# Substitutions in a minibinder against the nitrite reductase small subunit

The target was the small subunit of nitrite reductase (NADH) from Actinomycetota.

Target sequence: MTALREDLETTCWTPVCSYTDLLPERGACALVDGRQVALFRTFDGVLYAIGNHDPFSGAQVLSRGIVGTRTGEPCVASPMHKQVFSLVTGVCLDDPAVSVPTYPVRVAADGAVEVGAG

Starting binder sequence: GPPVKLEDYEPVSPVKSIADKPDGTIIVTLKSGERITMRRSPYDYEPMAPDAKVYRLSDDYVYSDGYLYRRR

Co-folded model of the target and the binder:
């Protein structure tokens, strides 16, 4: 029962900006349902959403991180610390016991970037 | 800096989301669907701090507890 309700919750999409508002390889921060979400548009145009909270520094800063790749995987390095997080999984690549949440993200038919509940 | 006093602001509308872009632009999406674009205040470096009760978004706008407020 609980798993099925989680599927219904992930269909709740919140518009936060237009796709063209996002700069390639630069992060933006969105406040969605009381949560700070870091949004990234990578050089190939793909969108990723992770929590903005950096668990190593305790600060809401991941949207200001440096986007890159590590072994082909898109990632972001925290501006406060050197730790690198996968944009696909949220896992810290330097310390796999640590992770940040990931969120569904899409572009609606009207061009709006929408973030799911997760 | 001195805290923002909500009494200096008038309520505008309930907020659906806020996007803080790296170019200094803030986009507020209201529950009505209307979007308001503003420039981040040059004096506030953390407009969406997680522990703040009142977020100063720009020179004229603050956010508190689900609502957007405009300076009187």
């Amino acid at each position: 029962m609980t798993a099925l309700r989680e599927d219904l919750e992930t269909t709740c999409w919140t518009p936060v900006c237009s796709y063209t508002d996002l700069l390639p390889e630069r992060g933006a921060c969105a406040l969605v349902d009381g949560r700070q979400v870091a949004l990234f548009r990578t050089f190939d145009g793909v969108l990723y959403a992770i929590g903005n909270h950096d668990p190593f520094s305790g600060a809401q800063v991941l949207s200001r991180g440096i986007v890159g790749t590590r072994t082909g995987e898109p990632c972001v390095a925290s501006p406060m610390h050197k730790q690198v997080f996968s944009l696909v999984t949220g896992v810290c690549l330097d310390d796999p016991a640590v992770s940040v949440p990931t969120y569904p993200v899409r572009v609606a038919a009207d061009g709006a970037v929408e973030v799911g509940a997760g | 800096g001195p805290p923002v006093k909500l009494e200096d602001y008038e309520p505008v509308s309930p907020v659906k989301s806020i996007a803080d872009k790296p170019d200094g632009t803030i986009i507020v999406t209201l529950k009505s669907g209307e979007r308001i674009t503003m420039r981040r205040s040059p004096y506030d470096y953390e407009p969406m701090a997680p522990d703040a009760k009142v977020y100063r978004l720009s020179d004229d706008y603050v956010y508190s507890d689900g609502y957007l407020y405009r300076r009187r």

All structures and binding outcomes here came from computed predictions of the interface, not from measurement.

(1) The first round tested A19Y in the binder's second strand, where alanine lightly touched target V16, C17, C29 and A30. Computed binding went down, and the starting design remained the parent sequence. The variant could not be placed reliably on the target, possibly because a ring did not fit the space around alanine.

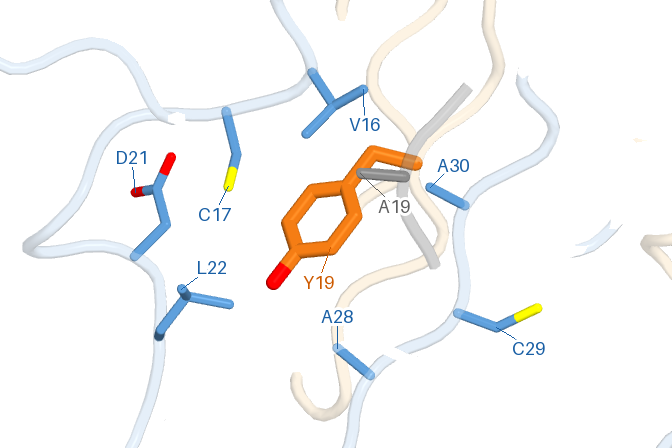
Binder substitution A19Y near target V16, C17, C29 and A30, with the old side chain gray, the new one orange and target residues blue. Throughout, dashed lines are the polar contacts of just the one model drawn; the text goes by what most predictions agree on, which may be fewer bonds.

(2) A49L enlarged a binder loop residue that grazed target Q36. The variant ranked about level with the parent sequence and was not kept. Leucine also only grazed Q36, suggesting that the added bulk found little to pack against.

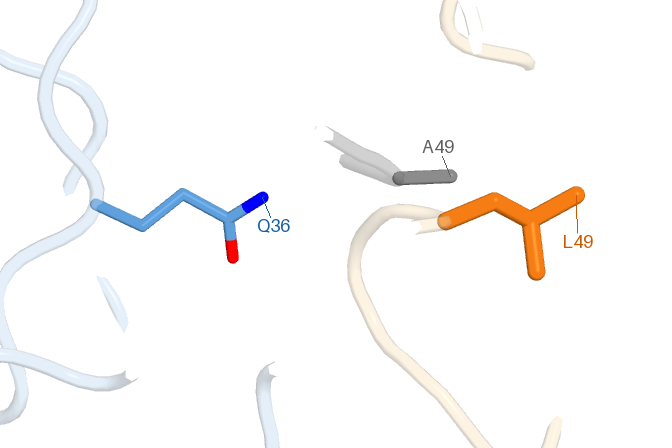
Binder substitution A49L beside target Q36.

(3) T29Y, in the binder's third strand, was paired with M48F in a loop. Threonine had skimmed target P15 and V16, while methionine lay against target C29, A30 and L31 and made a backbone hydrogen bond to Q36. The pair was predicted to bind more tightly and became the parent sequence. Tyrosine packed against target P15, V16 and C17, phenylalanine kept methionine's contacts and added packing on Q36, and binder R35 gained a salt bridge to target D21. The rings probably covered this largely nonpolar surface more fully, although neither could be credited alone.

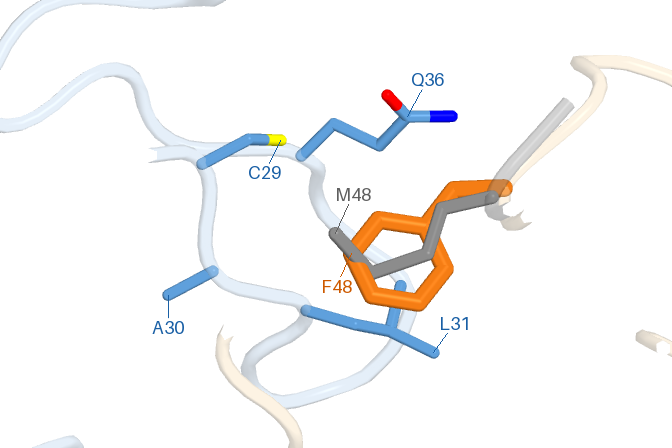
Binder substitution M48F with target C29, A30, L31 and Q36.

(4) K16F replaced a lysine in the binder's second strand that rested on target T14 and P15. Computed binding was essentially unchanged, so lysine stayed. Phenylalanine made only glancing contact with target T14, L31, V32 and D33, apparently finding no snug site.

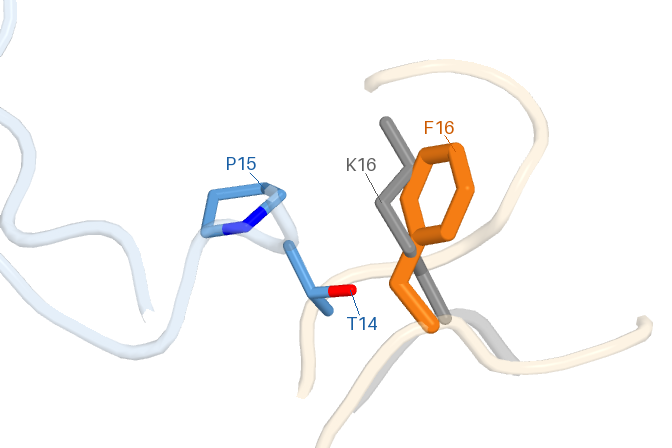
Binder substitution K16F next to target T14 and P15.

(5) Y29S removed the binder ring that covered target P15, V16 and C17. This was expected to reduce affinity sharply and was dropped. Serine scarcely reached P15, and binder R35 lost its hydrogen bond to target S18. A small polar side chain seemed unable to replace the ring's packing.

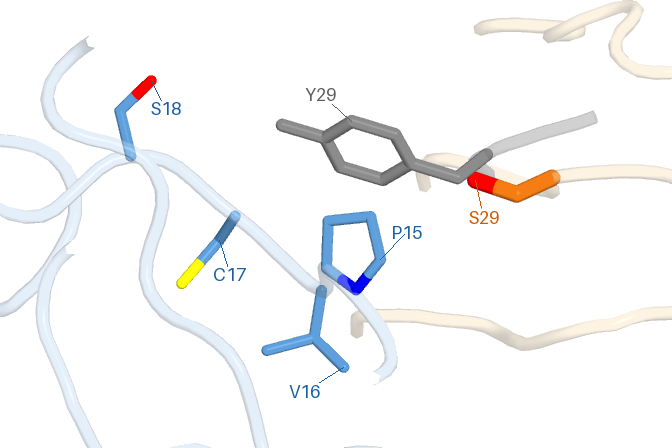
Binder substitution Y29S with target P15, V16, C17 and S18.

(6) F48G stripped the binder loop of the side chain lying across target C29, A30, L31 and Q36. The variant ranked far lower, and phenylalanine was retained. Glycine merely brushed target Q60, while binder P50 and Y55 lost their packing on target Q60 and L31, respectively. A large hydrophobic residue here probably both buried surface and held the loop in place.

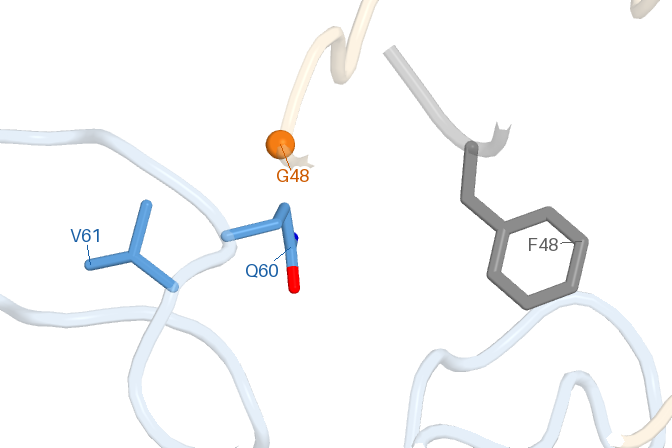
Binder substitution F48G near target Q60 and V61, with the old binder superimposed on the new pose.

(7) K16E reversed the charge of the second-strand binder residue that touched target T14 and P15. Computed binding went up, and the substitution was carried forward. Glutamate packed against T14 alone and formed no salt bridge, so the contacts did not explain the gain. Simply removing the positive charge had not helped in round 4.

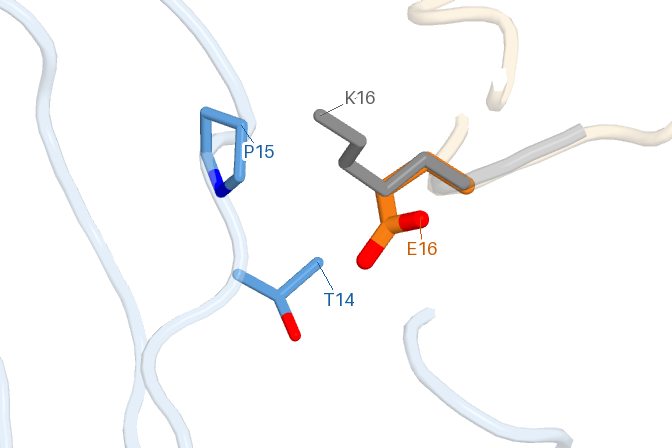
Binder substitution K16E beside target T14 and P15.

(8) Y29T restored the binder's original threonine, alongside R35K in its fourth strand. Tyrosine had covered target P15, V16 and C17, and arginine had formed a hydrogen bond with target S18 and a salt bridge with D21. Predicted to bind more weakly, the pair was set aside. Threonine only skimmed P15 and V16, and lysine held no stable contact, so either loss could have contributed.

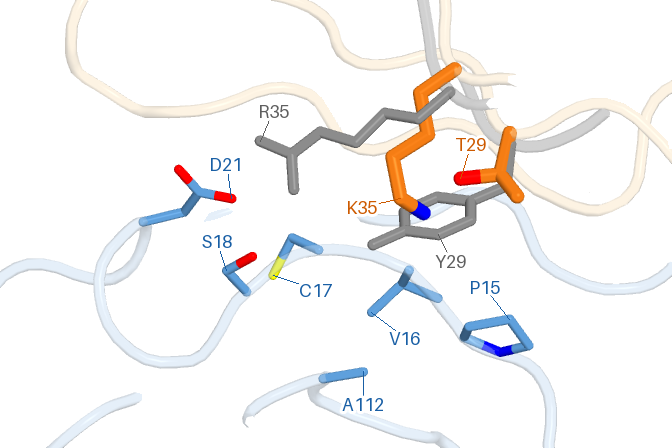
Binder substitutions Y29T and R35K with target P15, V16, C17, S18 and D21.

(9) P50A changed a binder loop proline that leaned on target Q60. The ranking hardly moved, and the parent sequence stood. Alanine lightly touched target Q36 and Q60, while binder E46 picked up contact with target R64. Either the proline contact mattered little or the new one offset its loss.

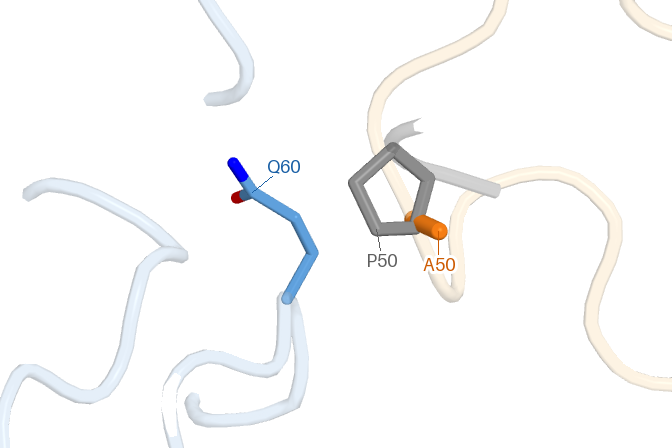
Binder substitution P50A next to target Q60.

(10) P22W altered the loop after the binder's second strand, where proline met target R26 and A28. Predicted affinity stayed about the same, and the substitution was not adopted. Tryptophan lay against target L23 and R26, apparently exchanging one contact for another of similar value.

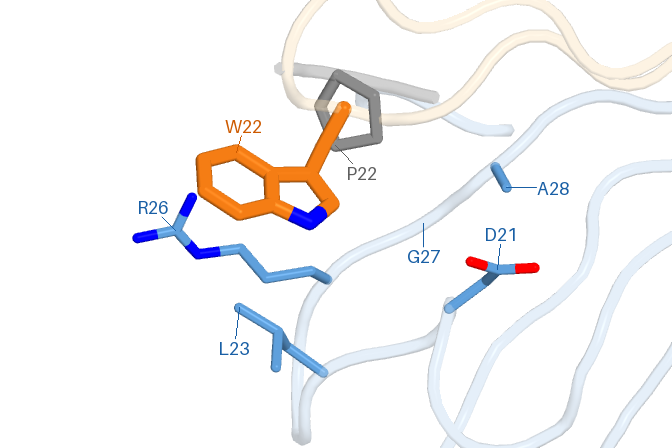
Binder substitution P22W among target L23, R26, G27 and A28.

(11) S17V and I27Y changed the binder's second and third strands together. Serine had hydrogen-bonded to the backbone of target P15 and touched V16, while isoleucine rested on target C17 and D21. Computed binding fell steeply, and neither was kept. Valine packed against target T14 and V16 but had no hydroxyl for the hydrogen bond. Tyrosine added a hydrogen bond to D21, yet binder E16, Y29 and R35 lost their respective interactions with target T14, P15 and S18. Losing the serine bond was a plausible cause, but the two substitutions were not separated.

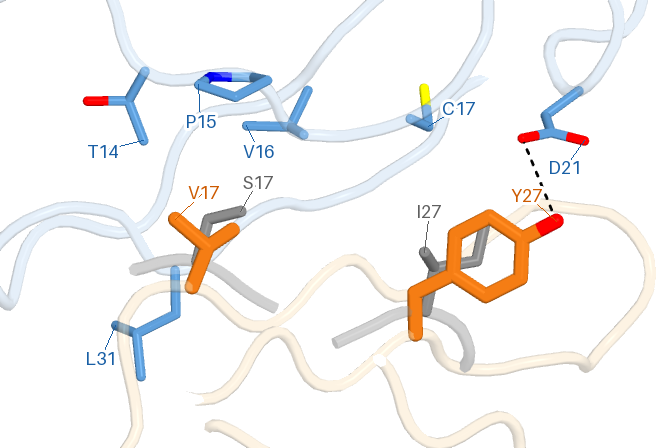
Binder substitutions S17V and I27Y with target T14, P15, V16, C17 and D21.

(12) Y63Q replaced a ring on the binder's sixth strand that sat against target L31. The variant ranked lower, so tyrosine stayed. Glutamine made no lasting target contact, and a salt bridge between binder E46 and target R64 disappeared. A flexible polar side chain was probably a poorer partner for leucine.

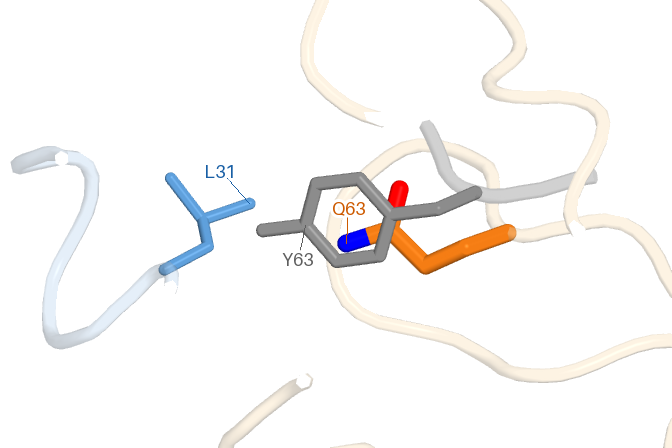
Binder substitution Y63Q beside target L31.

(13) A19D put an acid in the binder's second strand, where alanine grazed target V16, C29 and A30. The design was predicted to bind much more weakly and was discarded. No dependable pose emerged, perhaps because a larger, charged group was costly to bury against these mostly nonpolar residues.

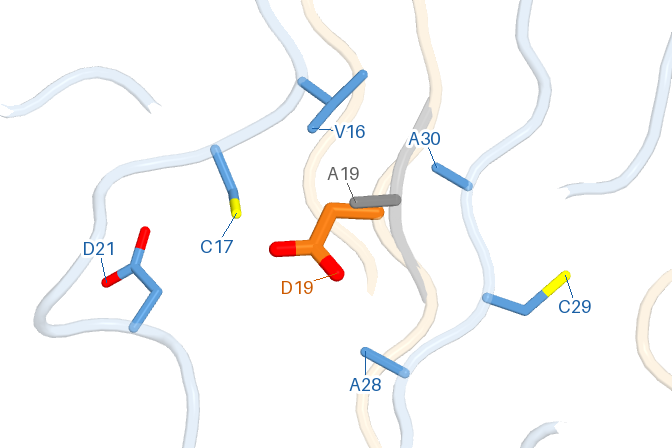
Binder substitution A19D near target V16, D21, C29 and A30.

(14) K21L replaced a second-strand binder lysine that engaged target D21 through packing, a salt bridge and a hydrogen bond to its backbone. The substitution was expected to enhance affinity and entered the parent sequence. Leucine kept only the packing. Binder P22 gained contact with target L23, whereas binder I27 lost its packing on D21 and binder E46 its salt bridge to target R64. These contacts did not readily explain the gain, though leucine may have been easier to bury than lysine.

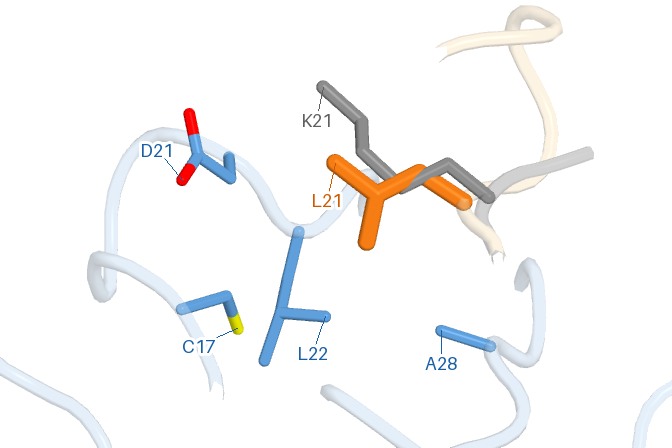
Binder substitution K21L with target C17, D21, L22 and A28.

(15) R35K was tested alone, replacing the fourth-strand binder arginine that bonded to target S18 and D21. Computed binding held steady, and arginine was retained. Lysine kept the S18 hydrogen bond without the salt bridge, suggesting that the bridge was dispensable. This pointed to Y29T as the likelier cause in round 8, although the parent sequence differed and lysine had lost both contacts there.

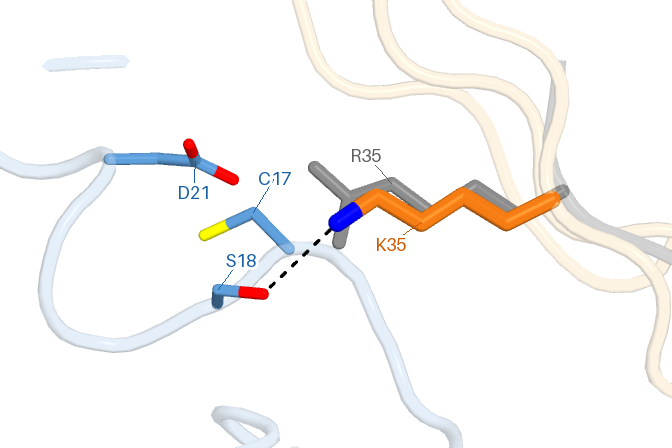
Binder substitution R35K near target C17, S18 and D21.

(16) A19R introduced a long, basic side chain where the binder's alanine brushed target V16, C17, C29 and A30. It ranked far lower and was rejected. Again there was no reliable pose. With aromatic, acidic and basic replacements all disfavored, limited room was the likeliest shared cause, and charge perhaps added to the cost.

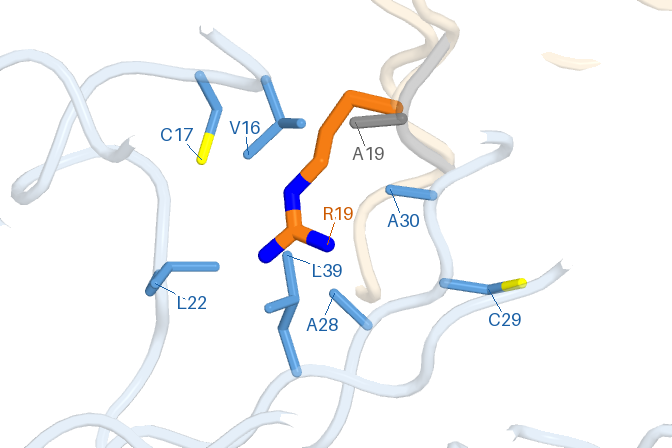
Binder substitution A19R among target V16, C17, C29 and A30.

(17) S17K was combined with Y29W. The binder's serine had hydrogen-bonded to the backbone of target P15, and its tyrosine had covered target P15 and V16. Computed binding went down sharply, leaving the parent sequence unchanged. Lysine still bonded to P15 and also packed against it, while tryptophan met only V16. Binder E16 and R35 lost their interactions with target T14, S18 and D21. Binder D20 and P22 gained polar contacts with target R64 and R26, but binder R40 approached the like-charged R64. The added bulk may have shifted the interface, though neither substitution could be blamed alone.

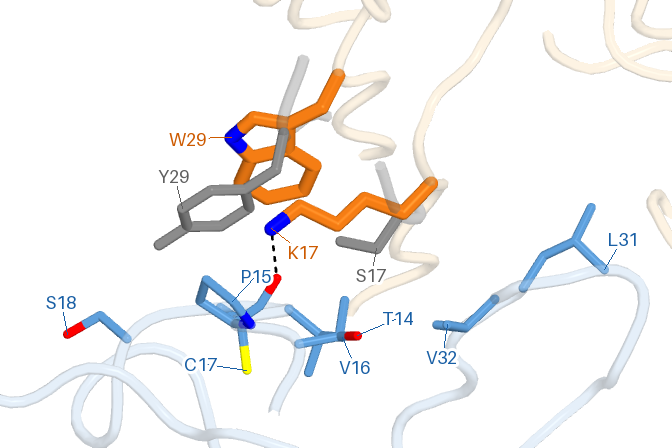
Binder substitutions S17K and Y29W with target T14, P15, V16, C17 and S18.

(18) S17E replaced only the second-strand binder serine that bonded to the backbone of target P15. A large reduction in affinity was predicted, and serine stayed. The complex could not be modelled with confidence. As with valine and lysine, the result was consistent with a site suited to a small hydrogen-bond donor.

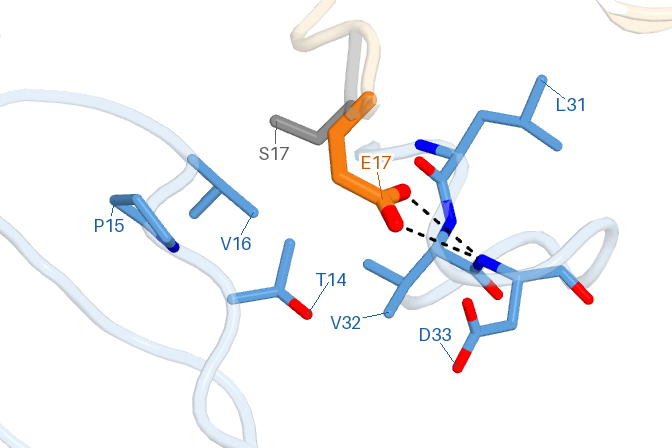
Binder substitution S17E near target T14, P15, V16 and D33.

The best design overall was that of round 14, carrying K16E, K21L, T29Y and M48F. It ranked far higher than the start, and its interface was predicted with confidence.

Final binder sequence: GPPVKLEDYEPVSPVESIADLPDGTIIVYLKSGERITMRRSPYDYEPFAPDAKVYRLSDDYVYSDGYLYRRR

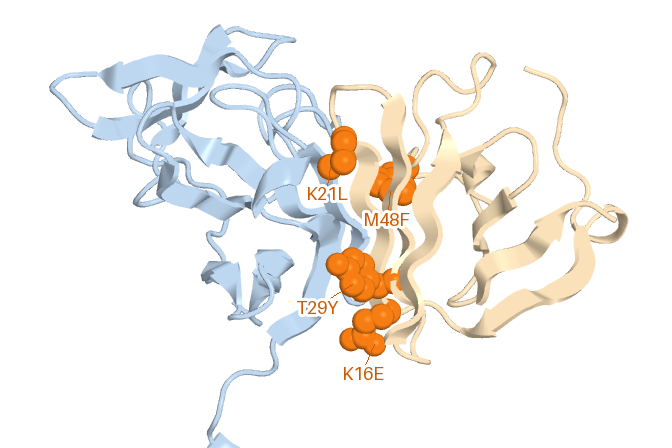
The final complex, with the target pale blue, the binder pale orange and side chains that differ from the start shown as orange spheres.

The predictions favored a binder whose second strand paired with the target, through backbone hydrogen bonds from binder I18 and D20 to target L31 and C29. Along that strand, they preferred small residues at two positions: serine at 17, bonding to the backbone of target P15, and alanine at 19. Glutamate at binder position 16 and leucine at 21 each outranked lysine, for reasons the contacts left unclear.

Around the strand, the predictions favored aromatic packing, with binder Y29 on target P15 and V16, binder F48 on target C29, L31 and Q36, and binder Y63 on target L31. Binder positions 22, 35, 49 and 50 each tolerated the one alternative tried, without benefit. For predicted affinity, the changes to avoid were larger or charged side chains at binder positions 17 and 19, and smaller, nonaromatic replacements for the rings at 29, 48 and 63.